The target is a DUF3024 domain-containing protein from Vibrio, and the binder is an antibody Fv with a heavy chain (HC) and a light chain (LC), each numbered sequentially from its first residue.

Target sequence: MPFSKFEHARYNKMLNTFIEELRPPANIRHELDIEGELTNQTIEIRESIARWDRPTEKQYRSVAKITYVRTQQCWRLYWMRASGKWEKYDAFYHLEQALEAVRKDQYGCFWG

Starting binder, HC then LC: VH: EVQLVESGGGLVQPGGSLRLSCAASGFTIILFSMHWVRQAPGKGLEWVAGIRVSVGKTYYADSVKGRFTISADTSKNTAYLQMNSLRAEDTAVYYCARRNLFSHGALDYWGQGTLVTVSS VL: DIQMTQSPSSLSASVGDRVTITCRASQDVDIDLAWYQQKPGKAPKLLISWASSLRSGVPSRFSGSGSGTDFTLTISSLQPEDFATYYCQQNVRTPLTFGQGTKVEIK

Co-folded model of the target and the binder:
């Protein structure tokens, strides 16, 4: 059950607006930036950081994953453990609520 | 060489205020989280506050929430702890520490600490 | 909040002894656990990250093990410079809580 072209464009716009609110100042984005990508029904939010020894190469740190579950009509939010395991955080009816949970970060799971 | 140097500690009366500074060198704080950890005389370590500098997110222990404010000035490569409404139980050595985002999430570099004494 | 409980609170040992310190988390912290060494009048020093990864420059006599809620720091053959207080810390969520510490003293 993929998103329609209209749904994909709508959610992608919401994601891009959210990412712009979190991004560091433009002058340091070559060293550290915040990225979001919507693929199929899953959003992944991550940091990109330039290697100190090879500045044209990037390292990535996964921050959050948000997946739409059509049978339950909800967005499931996950956060990344140091072990590389996605851990369940919560589920929301609306994408805006999941994005706000990432921004608020009540428990320091995403940004702490 | 990574170094963290705390300053601003001293003697203050209960209810007073004090601002601690943590000057960093050998790395850029905007790429890291910066933290304050305190240790009362003869006691263990207590995490106090942290800031993810790139996105400006701040976190506090319940014992200091509403009284202390952590901040950072990237142009000076310095983190701060503004301490208000100080109490006797805030008496401690205050350490500044860096959290490494790409190793193991541990506090990998520490300053030597600055003493805060809250006494009447 | 995740509570970290160390055992023992203190111990006496001789040079050459094998020393074992345990740390228990009140909730599953997976491998997000660090060990620190602190000598009197000095700042803490990171020994081990991710429960078992030795920091560069830390002697191989130090080792860490465990996952989930139960963790162990082991010193295989205690040296004079190892008499210190040791702390565990969970790094999974704020507040980034420490154990109460374990003081290792000369017998």

The structures, and the calls on binding drawn from their interfaces, are all computed; nothing here is measured.

The first mutant combines HC p.Ile30Arg with LC p.Val92Leu — predicted call: far worse. The starting design stays the current lead. In it, HC Ile30 packs on target Ile28 and LC Val92 on target Trp79. Arg30 still touches Ile28, and Leu92 adds target Arg81 to Trp79, while HC Val55 loses target Ile34. A charged side chain against a greasy isoleucine is a plausible cost, though the pair cannot be separated.

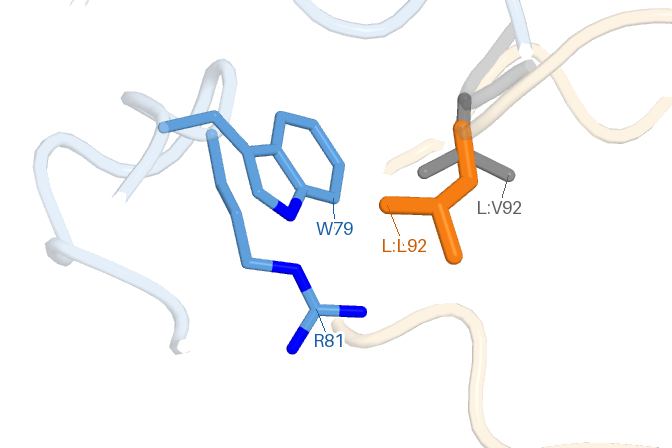
Close-up of LC p.Val92Leu beside target Trp79 and Arg81, with the old side chain gray, the new one orange and the target's residues blue. The close-ups each come from a single predicted structure, whose polar contacts are dashed; the description keeps to bonds found in a majority of the models.

The next mutant carries HC p.Leu101Thr and HC p.His104Arg, and this variant is predicted to gain affinity. It becomes the current lead. HC His104 has no steady contact with the target; Arg104 packs on target Trp79, Arg81 and Ala82 and hydrogen-bonds to the backbone of Cys109, despite sitting near the like-charged Arg61. Residue 101 makes only marginal contacts before and after. The likeliest reason is the reach of the long arginine, but Thr101 arrives with it and may contribute.

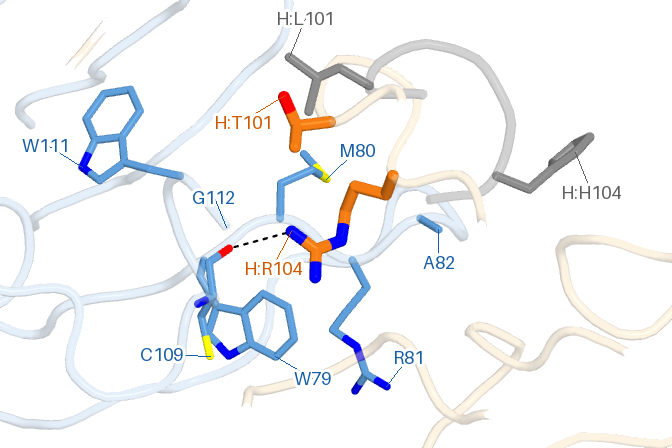
Close-up of HC p.His104Arg and HC p.Leu101Thr, the old binder laid onto the new pose, with target Trp79, Met80, Arg81, Ala82, Cys109, Trp111 and Gly112.

With HC p.Ile30Leu and LC p.Ile31Tyr in place, the target is predicted to be engaged worse than by the current lead, which is kept. HC Leu30 packs on target Ile28 just as Ile30 does. LC Ile31 sits on target Ser83, whereas Tyr31 moves to Ala82 and hydrogen-bonds to its backbone. LC Asp30 gains a salt bridge with target Arg81, but HC Arg104 loses Trp79 and Arg81, and the backbone of LC Val29 lets go of Arg81. The bulkier tyrosine may disturb these neighbors; the contacts do not prove it.

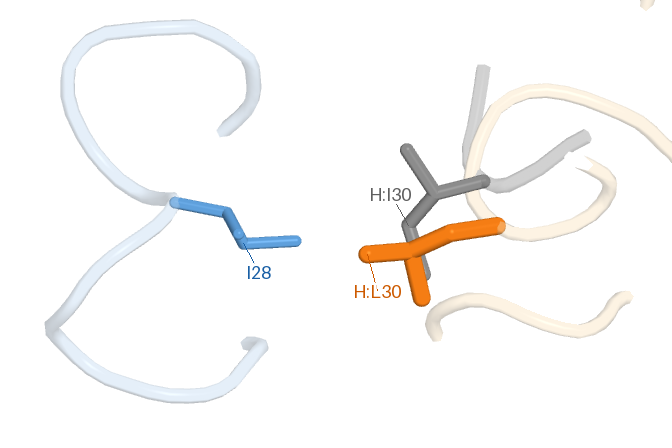
Close-up of HC p.Ile30Leu beside target Ile28.

HC p.Ser54Tyr plus LC p.Asp32Thr — predicted call: no real difference. The current lead stays. HC Ser54 touches only target Leu32; Tyr54 spreads over Pro24, Leu32, Ile34 and Glu47 and hydrogen-bonds to Glu47. On the other chain, Thr32 gives up Asp32's salt bridge with target Arg81. LC Asp28 and Asp30 now pair with that arginine instead, which may be why the loss costs so little.

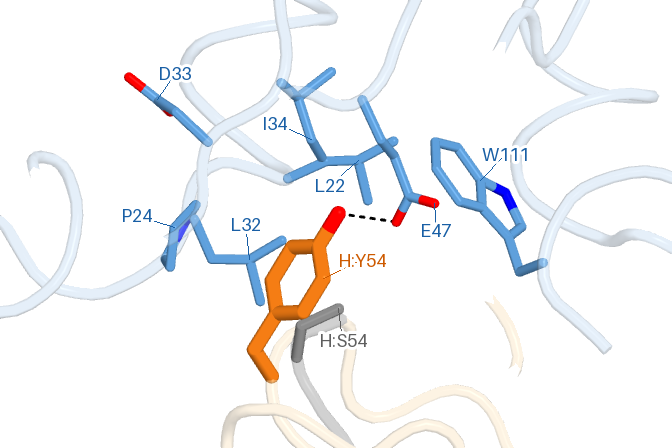
Close-up of HC p.Ser54Tyr with target Leu22, Pro24, Leu32, Asp33, Ile34, Glu47 and Trp111.

The mutant with HC p.Lys57Tyr and LC p.Arg93Asp is predicted to lose affinity, and is not carried forward. HC Lys57 only grazes target Arg103 in the current lead, while Tyr57 packs on Leu22, Arg103 and Trp111. LC residue 93 rests on target Tyr107 either way. HC Thr101 and Phe102 even pick up Trp111 and Ser48. The contacts therefore do not explain the decline: more surface is touched, yet the prediction is poorer.

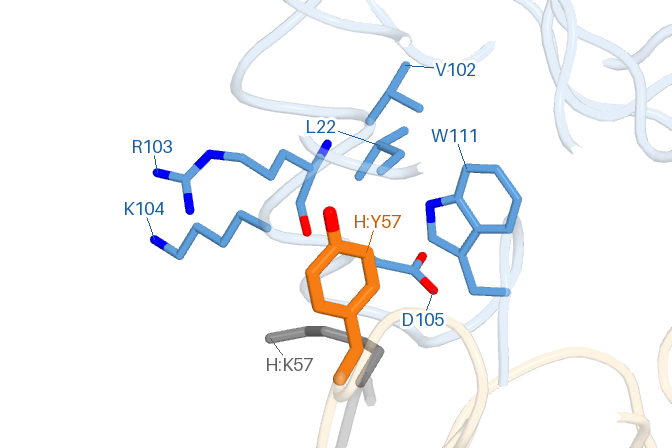
Close-up of HC p.Lys57Tyr with target Leu22, Val102, Arg103, Lys104, Asp105 and Trp111.

With HC p.Arg52Phe and HC p.Phe102Trp, the target is expected to be engaged worse than by the current lead, which remains in place. HC Arg52 forms a salt bridge with target Glu47 and packs on Trp111. Phe52 keeps Trp111 and adds Gly108 and Gly112, but has no charge to offer Glu47. Trp102 holds all of Phe102's contacts, on Glu47, Ile49, Gln59, Tyr60 and Arg61, and adds Ser48. Losing the charge pair is the more plausible cause, though the tryptophan is not cleared.

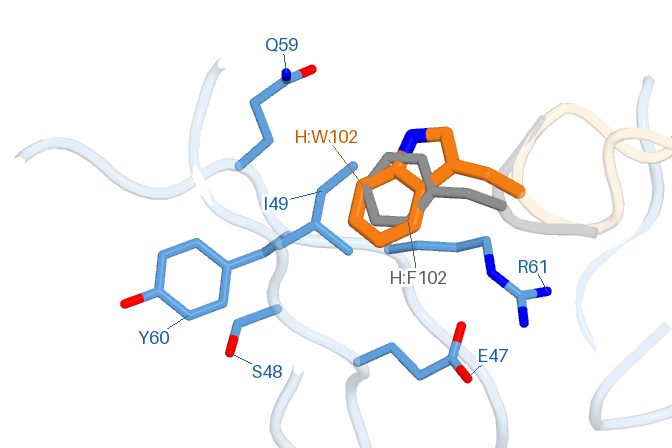
Close-up of HC p.Phe102Trp with target Glu47, Ser48, Ile49, Gln59, Tyr60 and Arg61.

HC p.Lys57Leu and HC p.Phe102Asn together — predicted call: worse. The current lead is unchanged. Leu57 packs on target Arg103 and Trp111, more than Lys57 manages. Asn102 keeps only Ile49 out of Phe102's five target neighbors, and HC Arg104 drops Trp79 and Arg81. A small polar side chain probably cannot fill the place of an aromatic ring here, although the change at 57 may share the blame.

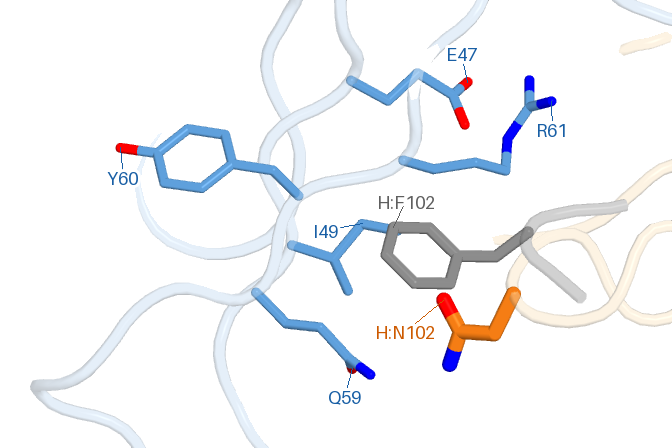
Close-up of HC p.Phe102Asn with target Glu47, Ile49, Gln59, Tyr60 and Arg61.

The variant with HC p.Ser33His and LC p.Val92Met is predicted to lose affinity, so the current lead stands. HC Ser33 scarcely meets target Gly112; His33 packs on it and hydrogen-bonds to the backbone of Trp111. LC Met92 retains Trp79 but not Arg81. Elsewhere LC Asp28 and Asp30 gain salt bridges with Arg81, while HC Val55 loses Trp111 and HC Arg104 loses Arg81 and Ala82. The larger side chains may displace these neighbors, but which one matters is unresolved.

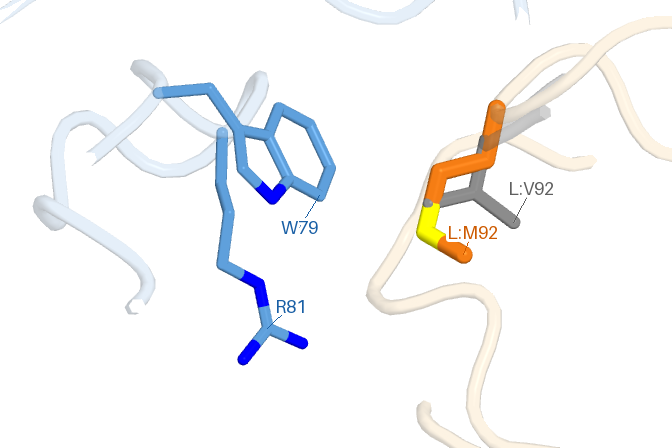
Close-up of LC p.Val92Met beside target Trp79 and Arg81.

With HC p.Tyr59Arg and LC p.Asp30Val in place, the target is predicted to be engaged far worse than by the current lead, which is retained. HC Tyr59 packs on target Asp105, Gly108 and Gly112, with hydrogen bonds to Asp105 and the backbone of Gly112. Arg59 gains a salt bridge with Asp105 but loses Gly112. LC Val30 still lies on Arg81, without Asp30's hydrogen bond to Ser83. The new charge pair apparently does not make up for the polar contacts lost across the two sites.

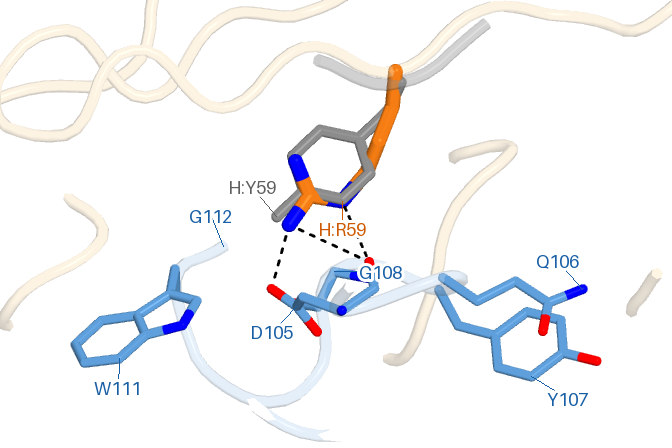
Close-up of HC p.Tyr59Arg with target Asp105, Gln106, Tyr107, Gly108, Trp111 and Gly112.

HC p.Thr28Lys with LC p.Thr94Val — predicted call: better. This mutant becomes the current lead. HC Thr28 has no steady target contact, whereas Lys28 packs on target Glu31 and forms a salt bridge with it. LC Val94 keeps the backbone-to-backbone hydrogen bond with Tyr107 and the packing there, losing only the side chain's own hydrogen bond. The new opposite-charge pair at Glu31 is the likelier source of the gain, but no mutant tests it alone.

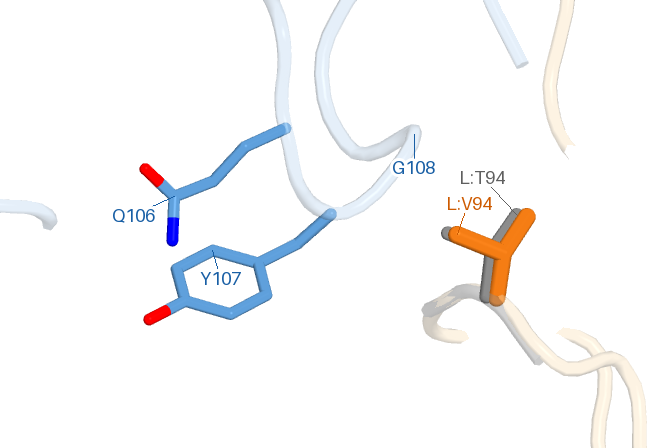
Close-up of LC p.Thr94Val with target Gln106, Tyr107 and Gly108.

The variant with LC p.Val92Thr and LC p.Leu96Trp is predicted to gain affinity again, and takes over as the current lead. LC Val92 packs on target Trp79; Thr92 gives that up for a hydrogen bond to Arg81. LC Leu96 has no steady contact, while Trp96 packs on Gly108 and Gly112. A polar group facing Arg81 and a broad ring over the glycines both make sense, and the credit cannot be divided.

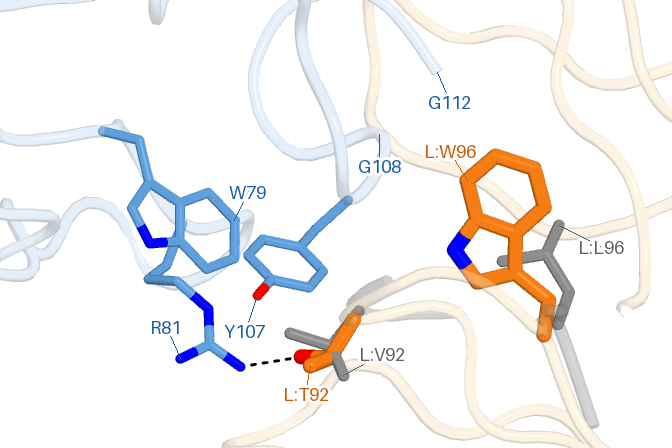
Close-up of LC p.Val92Thr and LC p.Leu96Trp with target Trp79, Arg81, Tyr107, Gly108 and Gly112.

With HC p.Val55Tyr and LC p.Trp96Thr, the target is predicted to be engaged about as well as by the current lead, which is kept. HC Val55 packs on target Trp111; Tyr55 adds Ile34 and Glu47, including a hydrogen bond to Glu47. LC Thr96 loses the glycine contacts entirely. The tyrosine's added contacts may offset that loss, so neither change can be called neutral by itself.

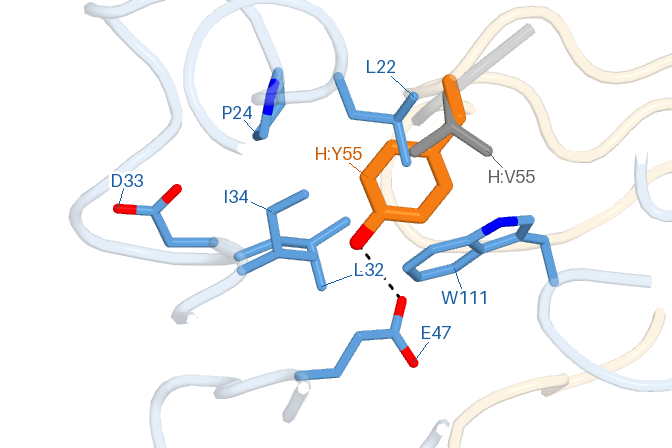
Close-up of HC p.Val55Tyr with target Leu22, Pro24, Leu32, Asp33, Ile34, Glu47 and Trp111.

HC p.Leu31Ile and HC p.Arg104Pro — predicted call: worse. The current lead holds. HC Leu31 packs on target Glu31 and Leu32; Ile31 keeps Leu32 and exchanges Glu31 for Ile49. Pro104 touches nothing, forfeiting Arg104's packing on Trp79, Arg81 and Ala82 and its hydrogen bonds to the backbone of Met80 and Cys109. HC Thr101 also leaves Gly112. The short, uncharged proline cannot replace the arginine's contacts, which probably accounts for much of the drop.

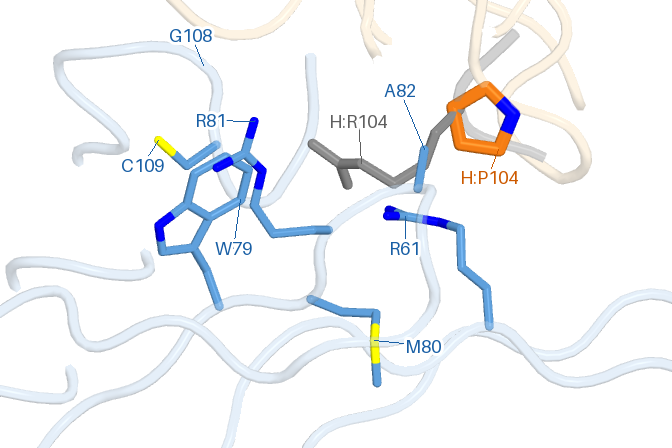
Close-up of HC p.Arg104Pro with target Arg61, Trp79, Met80, Arg81, Ala82, Gly108 and Cys109.

The mutant with HC p.His35Tyr and HC p.Arg104Tyr is predicted to lose affinity, and the current lead stays. HC His35 has no steady target contact, and Tyr35 barely reaches Gly112. Tyr104, despite its size, makes no steady contact, so everything Arg104 holds is gone. HC Arg52 and Thr101 also lose hydrogen bonds to the backbone of Trp111 and Gly112. Loss of the arginine's contacts is again a reasonable explanation, with Tyr35 a possible accomplice.

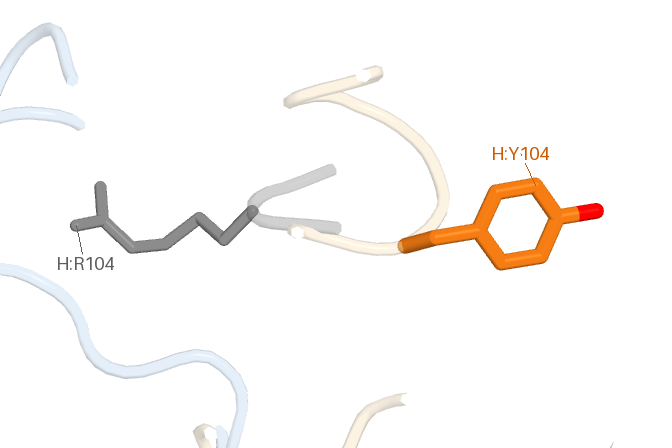
Close-up of HC p.Arg104Tyr, the old binder laid onto the new pose, with no target residue close enough to be drawn.

With HC p.Lys57His and HC p.Thr101Leu in place, the target is predicted to be engaged worse than by the current lead, which is not replaced. His57 reproduces Lys57's contacts: a hydrogen bond to the backbone of target Arg103 and packing on Trp111. Leu101 packs on Arg61, Trp111 and Gly112 but loses Thr101's hydrogen bond to the backbone of Gly112. Giving up that polar contact may hurt, though the histidine is not excluded.

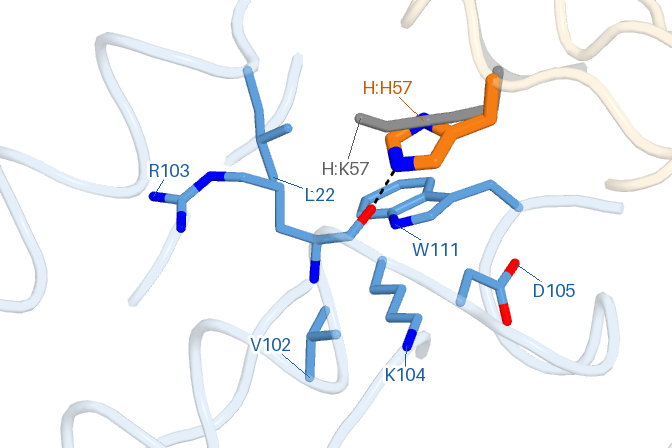
Close-up of HC p.Lys57His with target Leu22, Val102, Arg103, Lys104, Asp105 and Trp111.

The best design overall is the mutant that brought in LC Thr92 and Trp96, on top of HC Lys28, Thr101 and Arg104 and LC Val94. It is predicted to bind far better than the starting design.

Final binder, HC then LC: VH: EVQLVESGGGLVQPGGSLRLSCAASGFKIILFSMHWVRQAPGKGLEWVAGIRVSVGKTYYADSVKGRFTISADTSKNTAYLQMNSLRAEDTAVYYCARRNTFSRGALDYWGQGTLVTVSS VL: DIQMTQSPSSLSASVGDRVTITCRASQDVDIDLAWYQQKPGKAPKLLISWASSLRSGVPSRFSGSGSGTDFTLTISSLQPEDFATYYCQQNTRVPWTFGQGTKVEIK

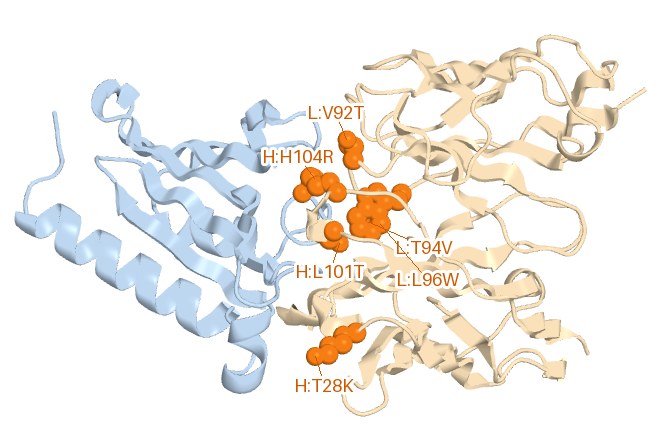
The whole final complex, target pale blue and binder pale orange, with the side chains that differ from the start as orange spheres.

What the predictions favor is a binder that matches this target's charges and keeps its aromatic anchors. On HC, position 104 has the most consistent support: arginine reaches target Trp79, Arg81 and Ala82, while proline and tyrosine lose that patch, each alongside another change. Basic residues also suit HC 28, facing Glu31, and HC 52, facing Glu47. HC 102 favors a large aromatic: phenylalanine is the safe choice, asparagine holds too little, and tryptophan is unsettled. HC Tyr59 is best kept, since arginine there accompanies a large predicted loss. HC Thr101 looks preferable to leucine, and HC Lys57 is best left alone, because tyrosine, leucine and histidine all come with declines that contacts do not fully explain.

HC 30 lies against Ile28, so arginine is a poor bet; leucine keeps the contact but is untested alone. HC 54 and 55 appear to tolerate tyrosine, subject to the changes made with it. On LC, acidic and polar side chains suit the surroundings of target Arg81. Asp32 seems replaceable when Asp28 and Asp30 can take over, and Thr92 appears in a better design, whereas leucine and methionine at 92 appear only in worse ones. LC Val94 preserves the backbone link to Tyr107, and Trp96 covers the glycines, though its share of the gain is uncertain. Above all, extra contact area alone is no guide: several mutants touch more of the target and are still predicted to bind it less well.